The target was a zinc finger CHCC-type domain-containing protein from Alphaproteobacteria.

Target sequence: MLECTSLYQNNKGETLEKLPKITNDEGKKRIVISYKKFNCLGASPPHDHPHIYLDMGEKEDIICPYCGTNFEYKA

Starting binder sequence: GPYPPSDMMEIPNLPKDAAEKLVDRLEAKGLDFTADWNPSDDSDDSGTVTLDIKANTPEDLHGIYEIWKEVKAEAS

Backbone model:
């Protein structure tokens, strides 16, 4: 059962920092960003997909499994 | 893990009714999630729910996406 409470930091303190949220409303095949950790939304609400956390790790690119956008890291 | 490219996802701003349906579906699939109420972010009387969902497999990603699409279609 869902319990709607104001627990904004209960589980988030152990998981993710607040990270940039990126949309690809223009449908670009590749988006260049200056960081490796972010959330991909696909498109702006209400046409977004689930906001998925992506982390390039040691790589310099990553492809979103929902929308297929190729994110590339450039400092 | 050495390859957790997408182990967390978030579905923000769900109406309570939509969130309950999504939670029921997530529980049926045995997925881990956390639900947070966001009353102050809306500027209206009806709060929304934000779900943070932990996906462990590619099948989880597909399942969550299918549920999301169904819930969004109903909530629109």
């Amino acid at each position: 059962m869902l319990e709607c409470t104001s627990l904004y930091q209960n589980n988030k303190g152990e998981t993710l920092e607040k990270l940039p949220k990126i949309t690809n409303d223009e449908g670009k095949k590749r988006i260049v960003i200056s960081y490796k950790k972010f959330n991909c939304l696909g498109a702006s609400p209400p046409h977004d997909h689930p906001h998925i956390y992506l982390d390039m790790g040691e790589k310099e690119d990553i492809i979103c499994p929902y929308c297929g956008t190729n994110f590339e890291y450039k400092a | 893990g050495p390859y957790p490219p997408s182990d967390m996802m978030e579905i923000p701003n769900l109406p309570k009714d939509a969130a309950e349906k999504l939670v029921d579906r997530l529980e049926a699939k045995g997925l881990d999630f956390t639900a947070d109420w966001n009353p102050s972010d809306d500027s209206d009387d009806s709060g929304t729910v934000t779900l943070d969902i932990k996906a462990n497999t590619p099948e989880d990603l597909h399942g969550i996406y299918e549920i999301w699409k169904e819930v969004k279609a109903e909530a629109s």

Every structure and every effect on binding described here came from computational prediction, and none was measured.

When D52K and L61F were introduced together into the starting binder, predicted binding held steady. The first edit reversed a charge in the third strand, and the second replaced a leucine in the second helix with a larger, aromatic side chain. Neither sequence could be placed on the target with confidence, so there were no reliable contacts to compare. The starting design remained the parent sequence, meaning the best so far and the basis for the next mutant.

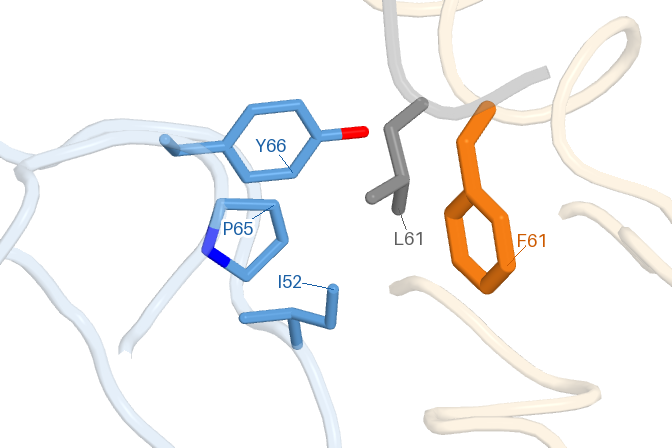
The binder's L61F edit with target residues I52, P65 and Y66; in the close-ups, the old side chain is gray, the new one orange and the target's residues blue. Only one of the repeated predictions is pictured each time, with dashes for its possible hydrogen bonds; a bond that most other predictions lack is treated as absent in the text.

Carrying I11K, the binder was predicted to be weaker than the parent sequence. The edit exchanged a branched hydrophobic residue in the first strand for a flexible, positively charged one. Losing hydrophobic surface may have been the cost, but with both complexes uncertain, no particular contact could be blamed. The edit was dropped.

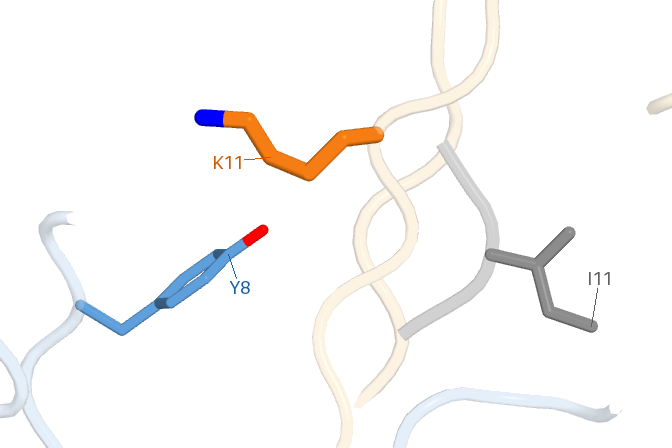
I11K with target residue Y8, the old binder laid onto the new pose.

The M9Y mutant showed essentially unchanged binding in the prediction. Tyrosine brought a rigid ring and a hydroxyl to the first strand in place of a flexible methionine. The binder still found no convincing position on the target, so the result said little about which side chain suited the site, and M9 stayed.

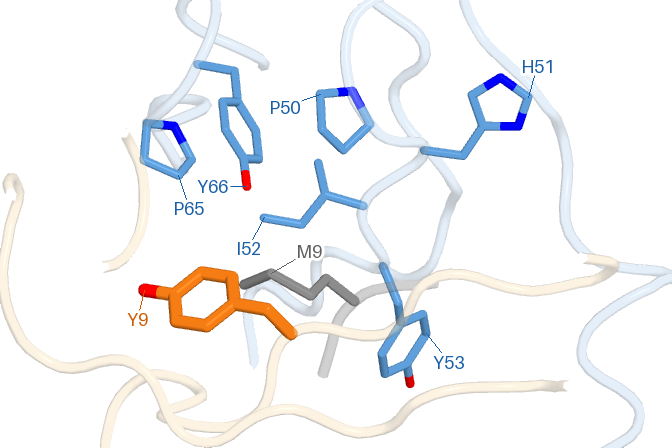
M9Y with target residues P50, H51, I52, Y53, P65 and Y66.

With M8H and N56A together, the modelled interaction was reinforced. Where the parent sequence had lacked a credible placement, the binder's H8 now lay against target L16 and formed a backbone-to-backbone hydrogen bond with target Y53, the kind of bond that pairs neighboring strands. A56, in a binder loop, made no consistent contact. It would be tempting to credit the histidine, but a backbone bond does not require that side chain, and the edits arrived together. Both were carried into the new parent sequence.

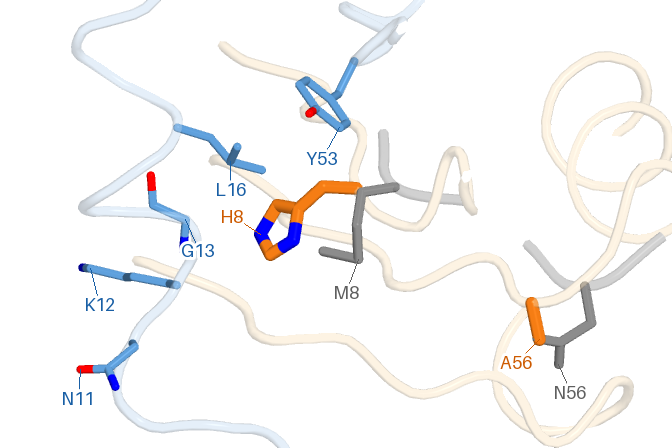
M8H and N56A with target residues N11, K12, G13, L16 and Y53.

When Y65V was introduced into this parent sequence, predicted binding declined sharply. From the binder's second helix, Y65 had rested against target P50 and Y66, and with valine the complex became uncertain again. Valine is short and branches close to the backbone, so it may have failed to reach those rings, and it is also less comfortable in a helix. Tyrosine was retained.

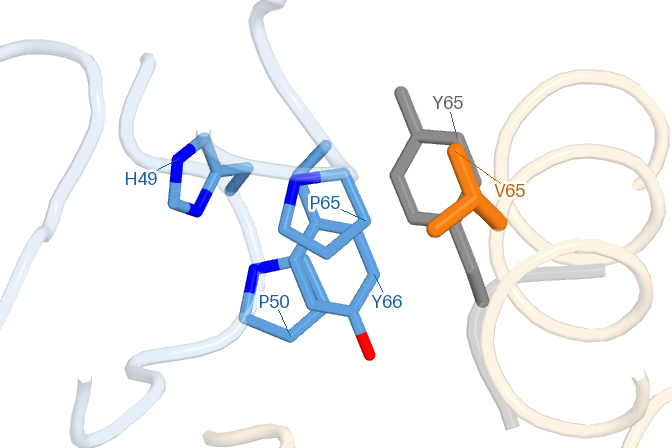
Y65V with target residues H49, P50, P65 and Y66.

Carrying S6A, the binder was expected to hold the target less well than the parent sequence. S6, in the loop before the first strand, had made a hydrogen bond to the backbone of target Y53. Alanine, lacking the hydroxyl, leaned on target I52 instead, while the binder's P4 gained contacts with target L54, I62 and P65. The added nonpolar packing apparently did not make up for removing the hydroxyl, and the edit was discarded.

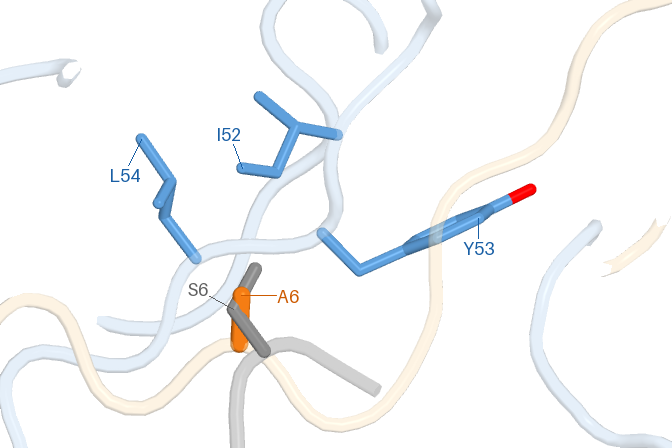
S6A with target residues I52, Y53 and L54.

The I11Y mutant showed poorer predicted binding. The binder's I11 had sat against target P50, whereas the tyrosine version could not be positioned reliably. Since lysine had also fared worse here, a reasonable inference was that the site preferred a compact hydrophobic side chain to a longer one with a polar end. I11 stayed.

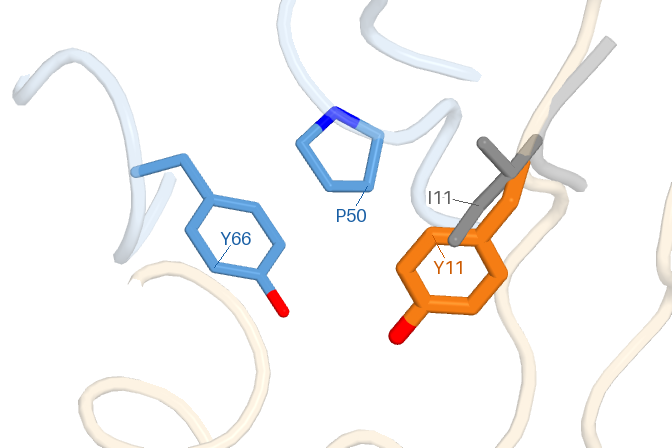
I11Y with target residues P50 and Y66.

Due to L26S, the computed interaction was greatly reinforced. Position 26 lay in the binder's first helix, and neither leucine nor serine kept up any contact with the target. The binder nevertheless shifted, bringing its M9 against target P50 and its Y65 against target H49. Replacing a bulky hydrophobic residue with a small polar one may have altered how the helix sat within the binder, and so how the binding face was presented, although the contacts did not reveal a mechanism. This mutant became the parent sequence.

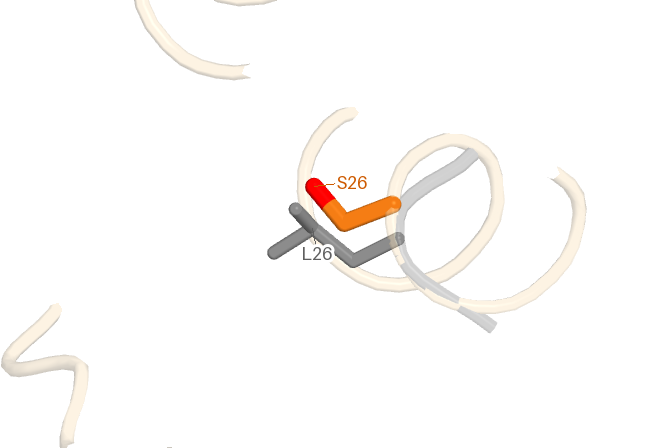
L26S, the old binder laid onto the new pose, with no target residue close enough to be drawn.

When S6A was introduced again, now alongside S26, predicted binding fell steeply. In this parent sequence the serine only grazed target N11, and alanine had no lasting contact at all. The binder moved, so that its D36 met target Y8 and its E10 came near target E17, a potentially repulsive pairing of negative charges. The earlier hydrogen bond to target Y53 could not explain both results, since this parent sequence lacked it. Serine may instead have helped to shape the binder's loop, and it was kept.

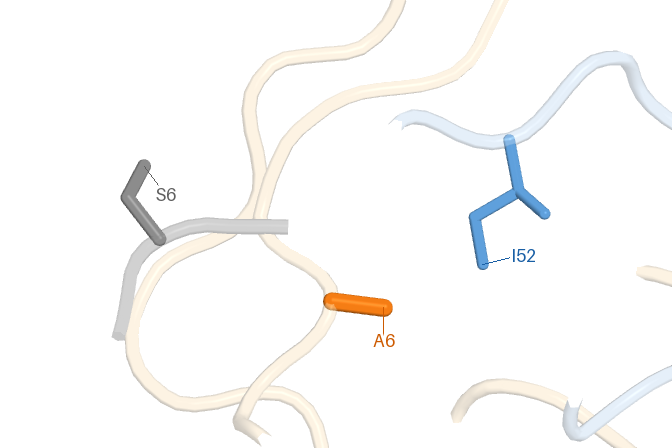
S6A with target residue I52, the old binder laid onto the new pose.

Carrying Y65Q, the binder was predicted to be much the same as the parent sequence. The binder's tyrosine had touched target H49, P50 and Y66; glutamine gave up H49 but still reached P50 and Y66. An aromatic ring therefore seemed dispensable here, provided the side chain extended farther than valine's had. With no clear gain, the edit was not adopted.

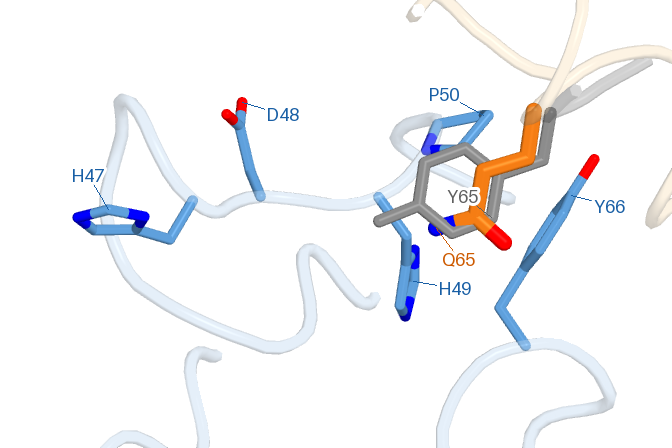
Y65Q with target residues H47, D48, H49, P50 and Y66.

The Y65H mutant likewise showed little change in modelled binding. Histidine's smaller ring preserved the packing against target H49, P50 and Y66, although the binder shifted and its E10 approached the like-charged target E17. Taken with glutamine and valine, this suggested that reach mattered more than exact chemistry at position 65. The close approach of those acidic residues was evidently not always costly, either. The parent sequence kept its tyrosine.

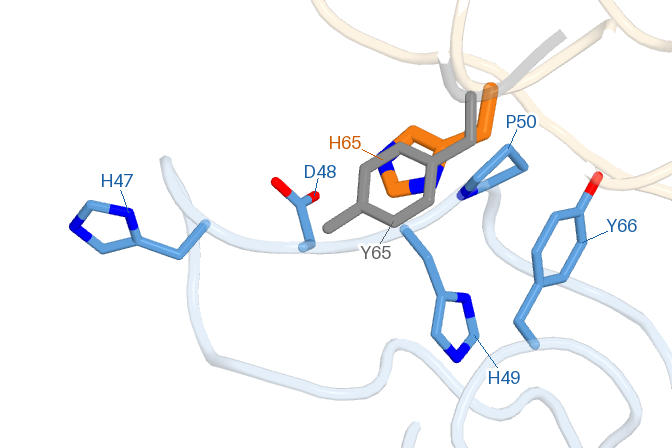
Y65H with target residues H47, D48, H49, P50 and Y66.

Due to P12S, the predicted interaction was undermined. At the end of the binder's first strand, the proline ring had lain against target H51, while serine merely brushed target D48 and H51. The binder changed position, its M9 leaving target P50, its Y65 leaving target H49 and its E10 drawing near target E17. Proline offers both a nonpolar surface and a constrained backbone, and either could have helped keep the strand seated. P12 was retained.

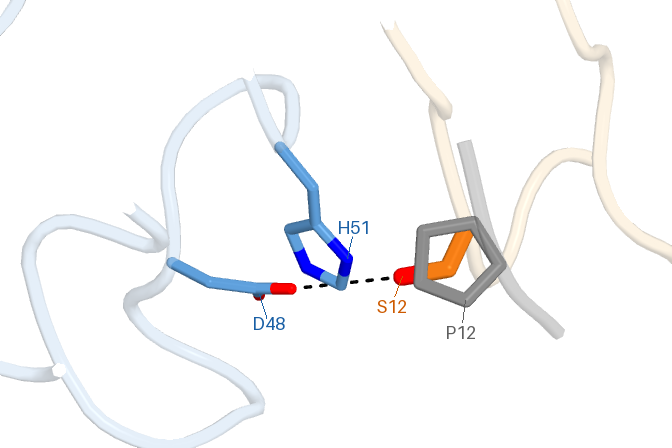
P12S with target residues D48 and H51.

When L22F was introduced into the parent sequence, computed binding held steady. Neither residue at this position in the binder's first helix engaged the target consistently. The larger hydrophobic side chain seemed to be tolerated but added nothing to the interface, and it was not carried forward.

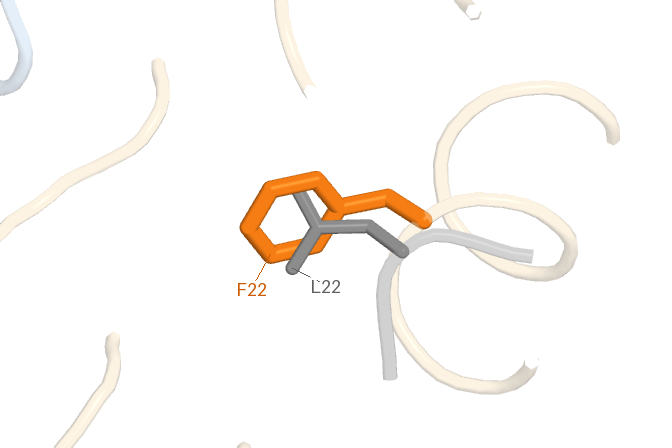
L22F, with no target residue close enough to be drawn.

Carrying H8N and K54Y, the binder was expected to be weaker than the parent sequence. Like histidine, the binder's N8 lay against target L16 and Y53 and kept the backbone bond to Y53. In a binder loop, Y54 just skimmed target L16, where lysine had made no regular contact. The binder also shifted: its P4 reached target P65, and its S6 met target I52 and bonded to the backbone of target Y53. Meanwhile, its L61 lost both its packing against target P65 and Y66 and its backbone hydrogen bond to Y66. That loss at the second helix may have outweighed the gains at the loop, but it could not be assigned to either edit alone. Both were dropped.

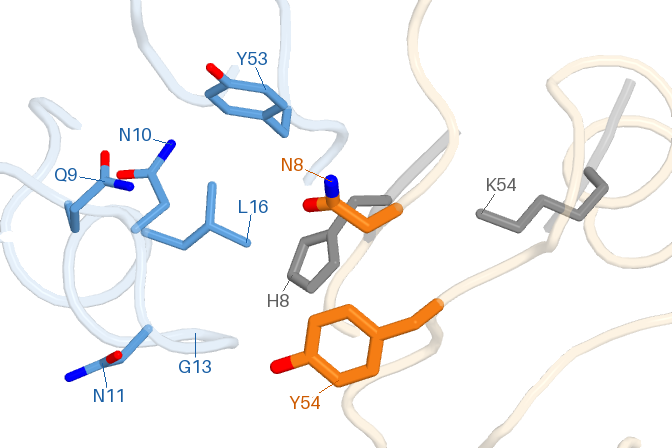
H8N and K54Y with target residues Q9, N10, N11, G13, L16 and Y53.

The G1Y mutant showed much poorer predicted binding. The binder's first residue had no persistent target contact as either glycine or tyrosine, yet the binder moved and its M9 came away from target P50. The contacts did not explain why an edit at the tip of the chain had so large an effect. Glycine stayed.

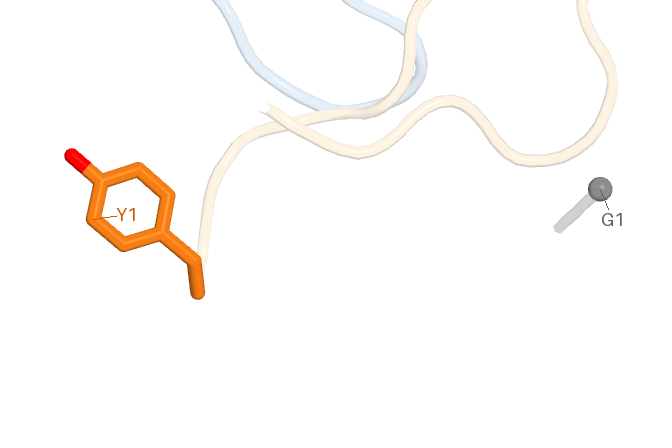
G1Y, the old binder laid onto the new pose, with no target residue close enough to be drawn.

Due to H8M, which restored the starting residue, the modelled interaction was strengthened. Methionine kept the packing against target L16 and Y53 and the backbone bond to Y53, and it also reached target N10. Nearby, the binder's E10 gained a hydrogen bond and packing with target Y53. A long, flexible, nonpolar side chain plausibly fitted the leucine and tyrosine surfaces better than a polar ring did. This also hinted that N56A had contributed to the earlier joint gain, although it was never tried alone. The mutant became the parent sequence.

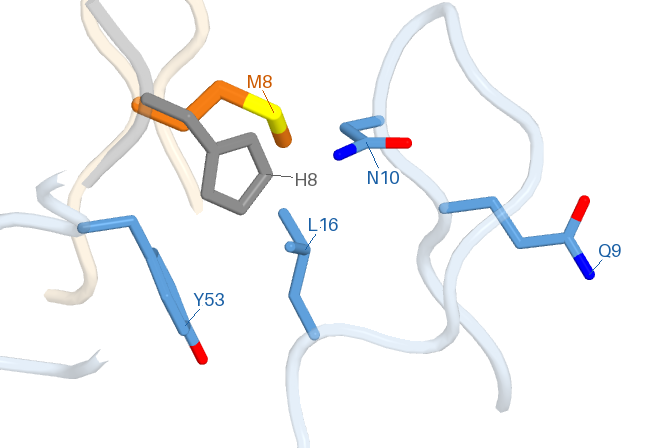
H8M with target residues Q9, N10, L16 and Y53.

When Y3L was introduced, predicted binding stayed about level. Neither side chain in this early binder loop made a dependable target contact. Elsewhere, the binder's W37 lost its backbone bond to target E3, and its D36 left target T5 while also moving away from the like-charged E3. Relief of repulsion may have offset the lost contacts. The edit was not kept.

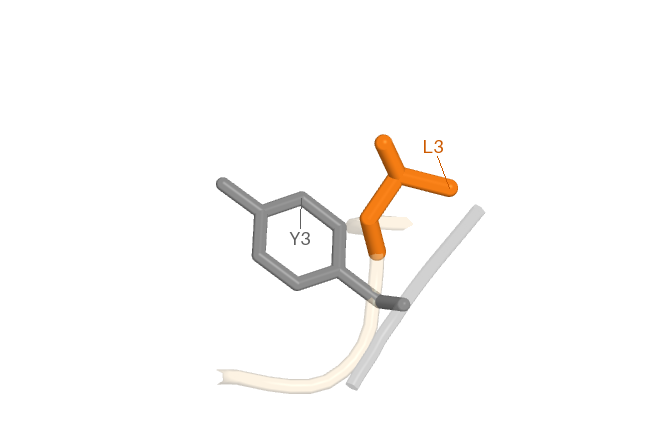
Y3L, with no target residue close enough to be drawn.

Carrying A19Q and L61F, the binder was predicted to bind less well than the parent sequence. In the binder's first helix, A19 had lightly touched target L2, and glutamine did not maintain that contact. In the second helix, F61 preserved leucine's packing against target P65 and Y66 and its backbone bond to Y66, and added target I52. However, the binder's V23 lost target L2, and its D36 withdrew from target T5 and E3. Looser packing at the start of the target chain may have been the cost, though the two edits could not be separated. Neither was adopted.

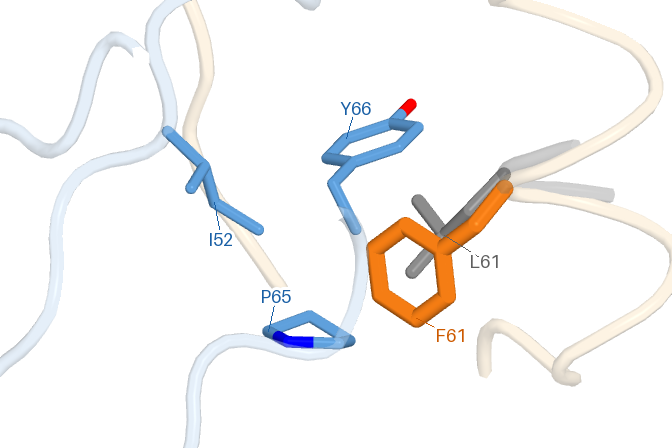
L61F with target residues I52, P65 and Y66.

The best design overall was therefore the one obtained with H8M. It had a confidently modelled interface and was predicted to bind far better than the start. With position 8 back to methionine, it differed from the start only by L26S and N56A, neither of which made steady contact with the target.

Final binder sequence: GPYPPSDMMEIPNLPKDAAEKLVDRSEAKGLDFTADWNPSDDSDDSGTVTLDIKAATPEDLHGIYEIWKEVKAEAS

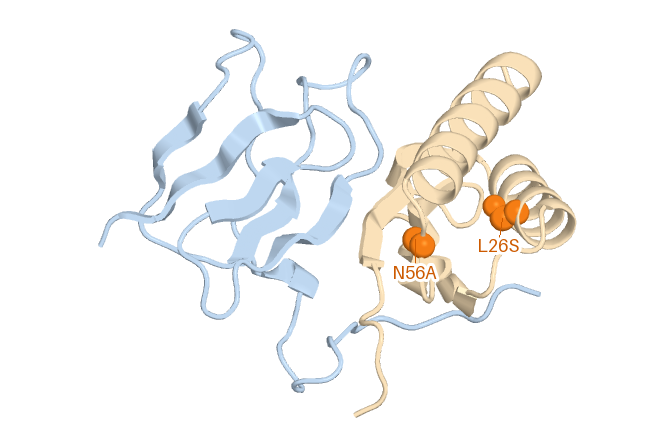
The whole final complex, with the target pale blue, the binder pale orange and the side chains that differ from the start as orange spheres.

The predictions favored an interface built around the binder's first strand, with the backbones of M8 and E10 bonded to target Y53 and H51. Position 8 did best with a flexible, nonpolar methionine against target N10, L16 and Y53, and M9 covered target P50, I52 and Y66. The acidic E10 formed a salt bridge with target K21 and a hydrogen bond with target Y53. A compact, hydrophobic I11 suited target P50, and the ring of P12 suited target H51.

The binder's second helix added L61 against target P65 and Y66, Y65 against target H49, P50 and Y66, and W68 against target D48, H49 and P50. Position 65 appeared to need reach, with glutamine and histidine also tolerated. At the start of the target chain, binder V23 and W37 lay on L2, W37 made backbone bonds with E3 and T5, binder P39 met C4, and binder D36 and T50 met Y8. These supporting residues, like E10 and W68, were never edited, so their importance was inferred from contacts alone.

The predictions favored keeping serine at binder positions 6 and 26, along with the alanine carried at 56. They argued against tyrosine at 1, alanine at 6, lysine or tyrosine at 11, serine at 12 and valine at 65, and against the pairs H8N with K54Y and A19Q with L61F. Above all, they favored keeping the binder's first strand and second helix seated together around target P50 and Y66, an arrangement that even residues away from the interface could change.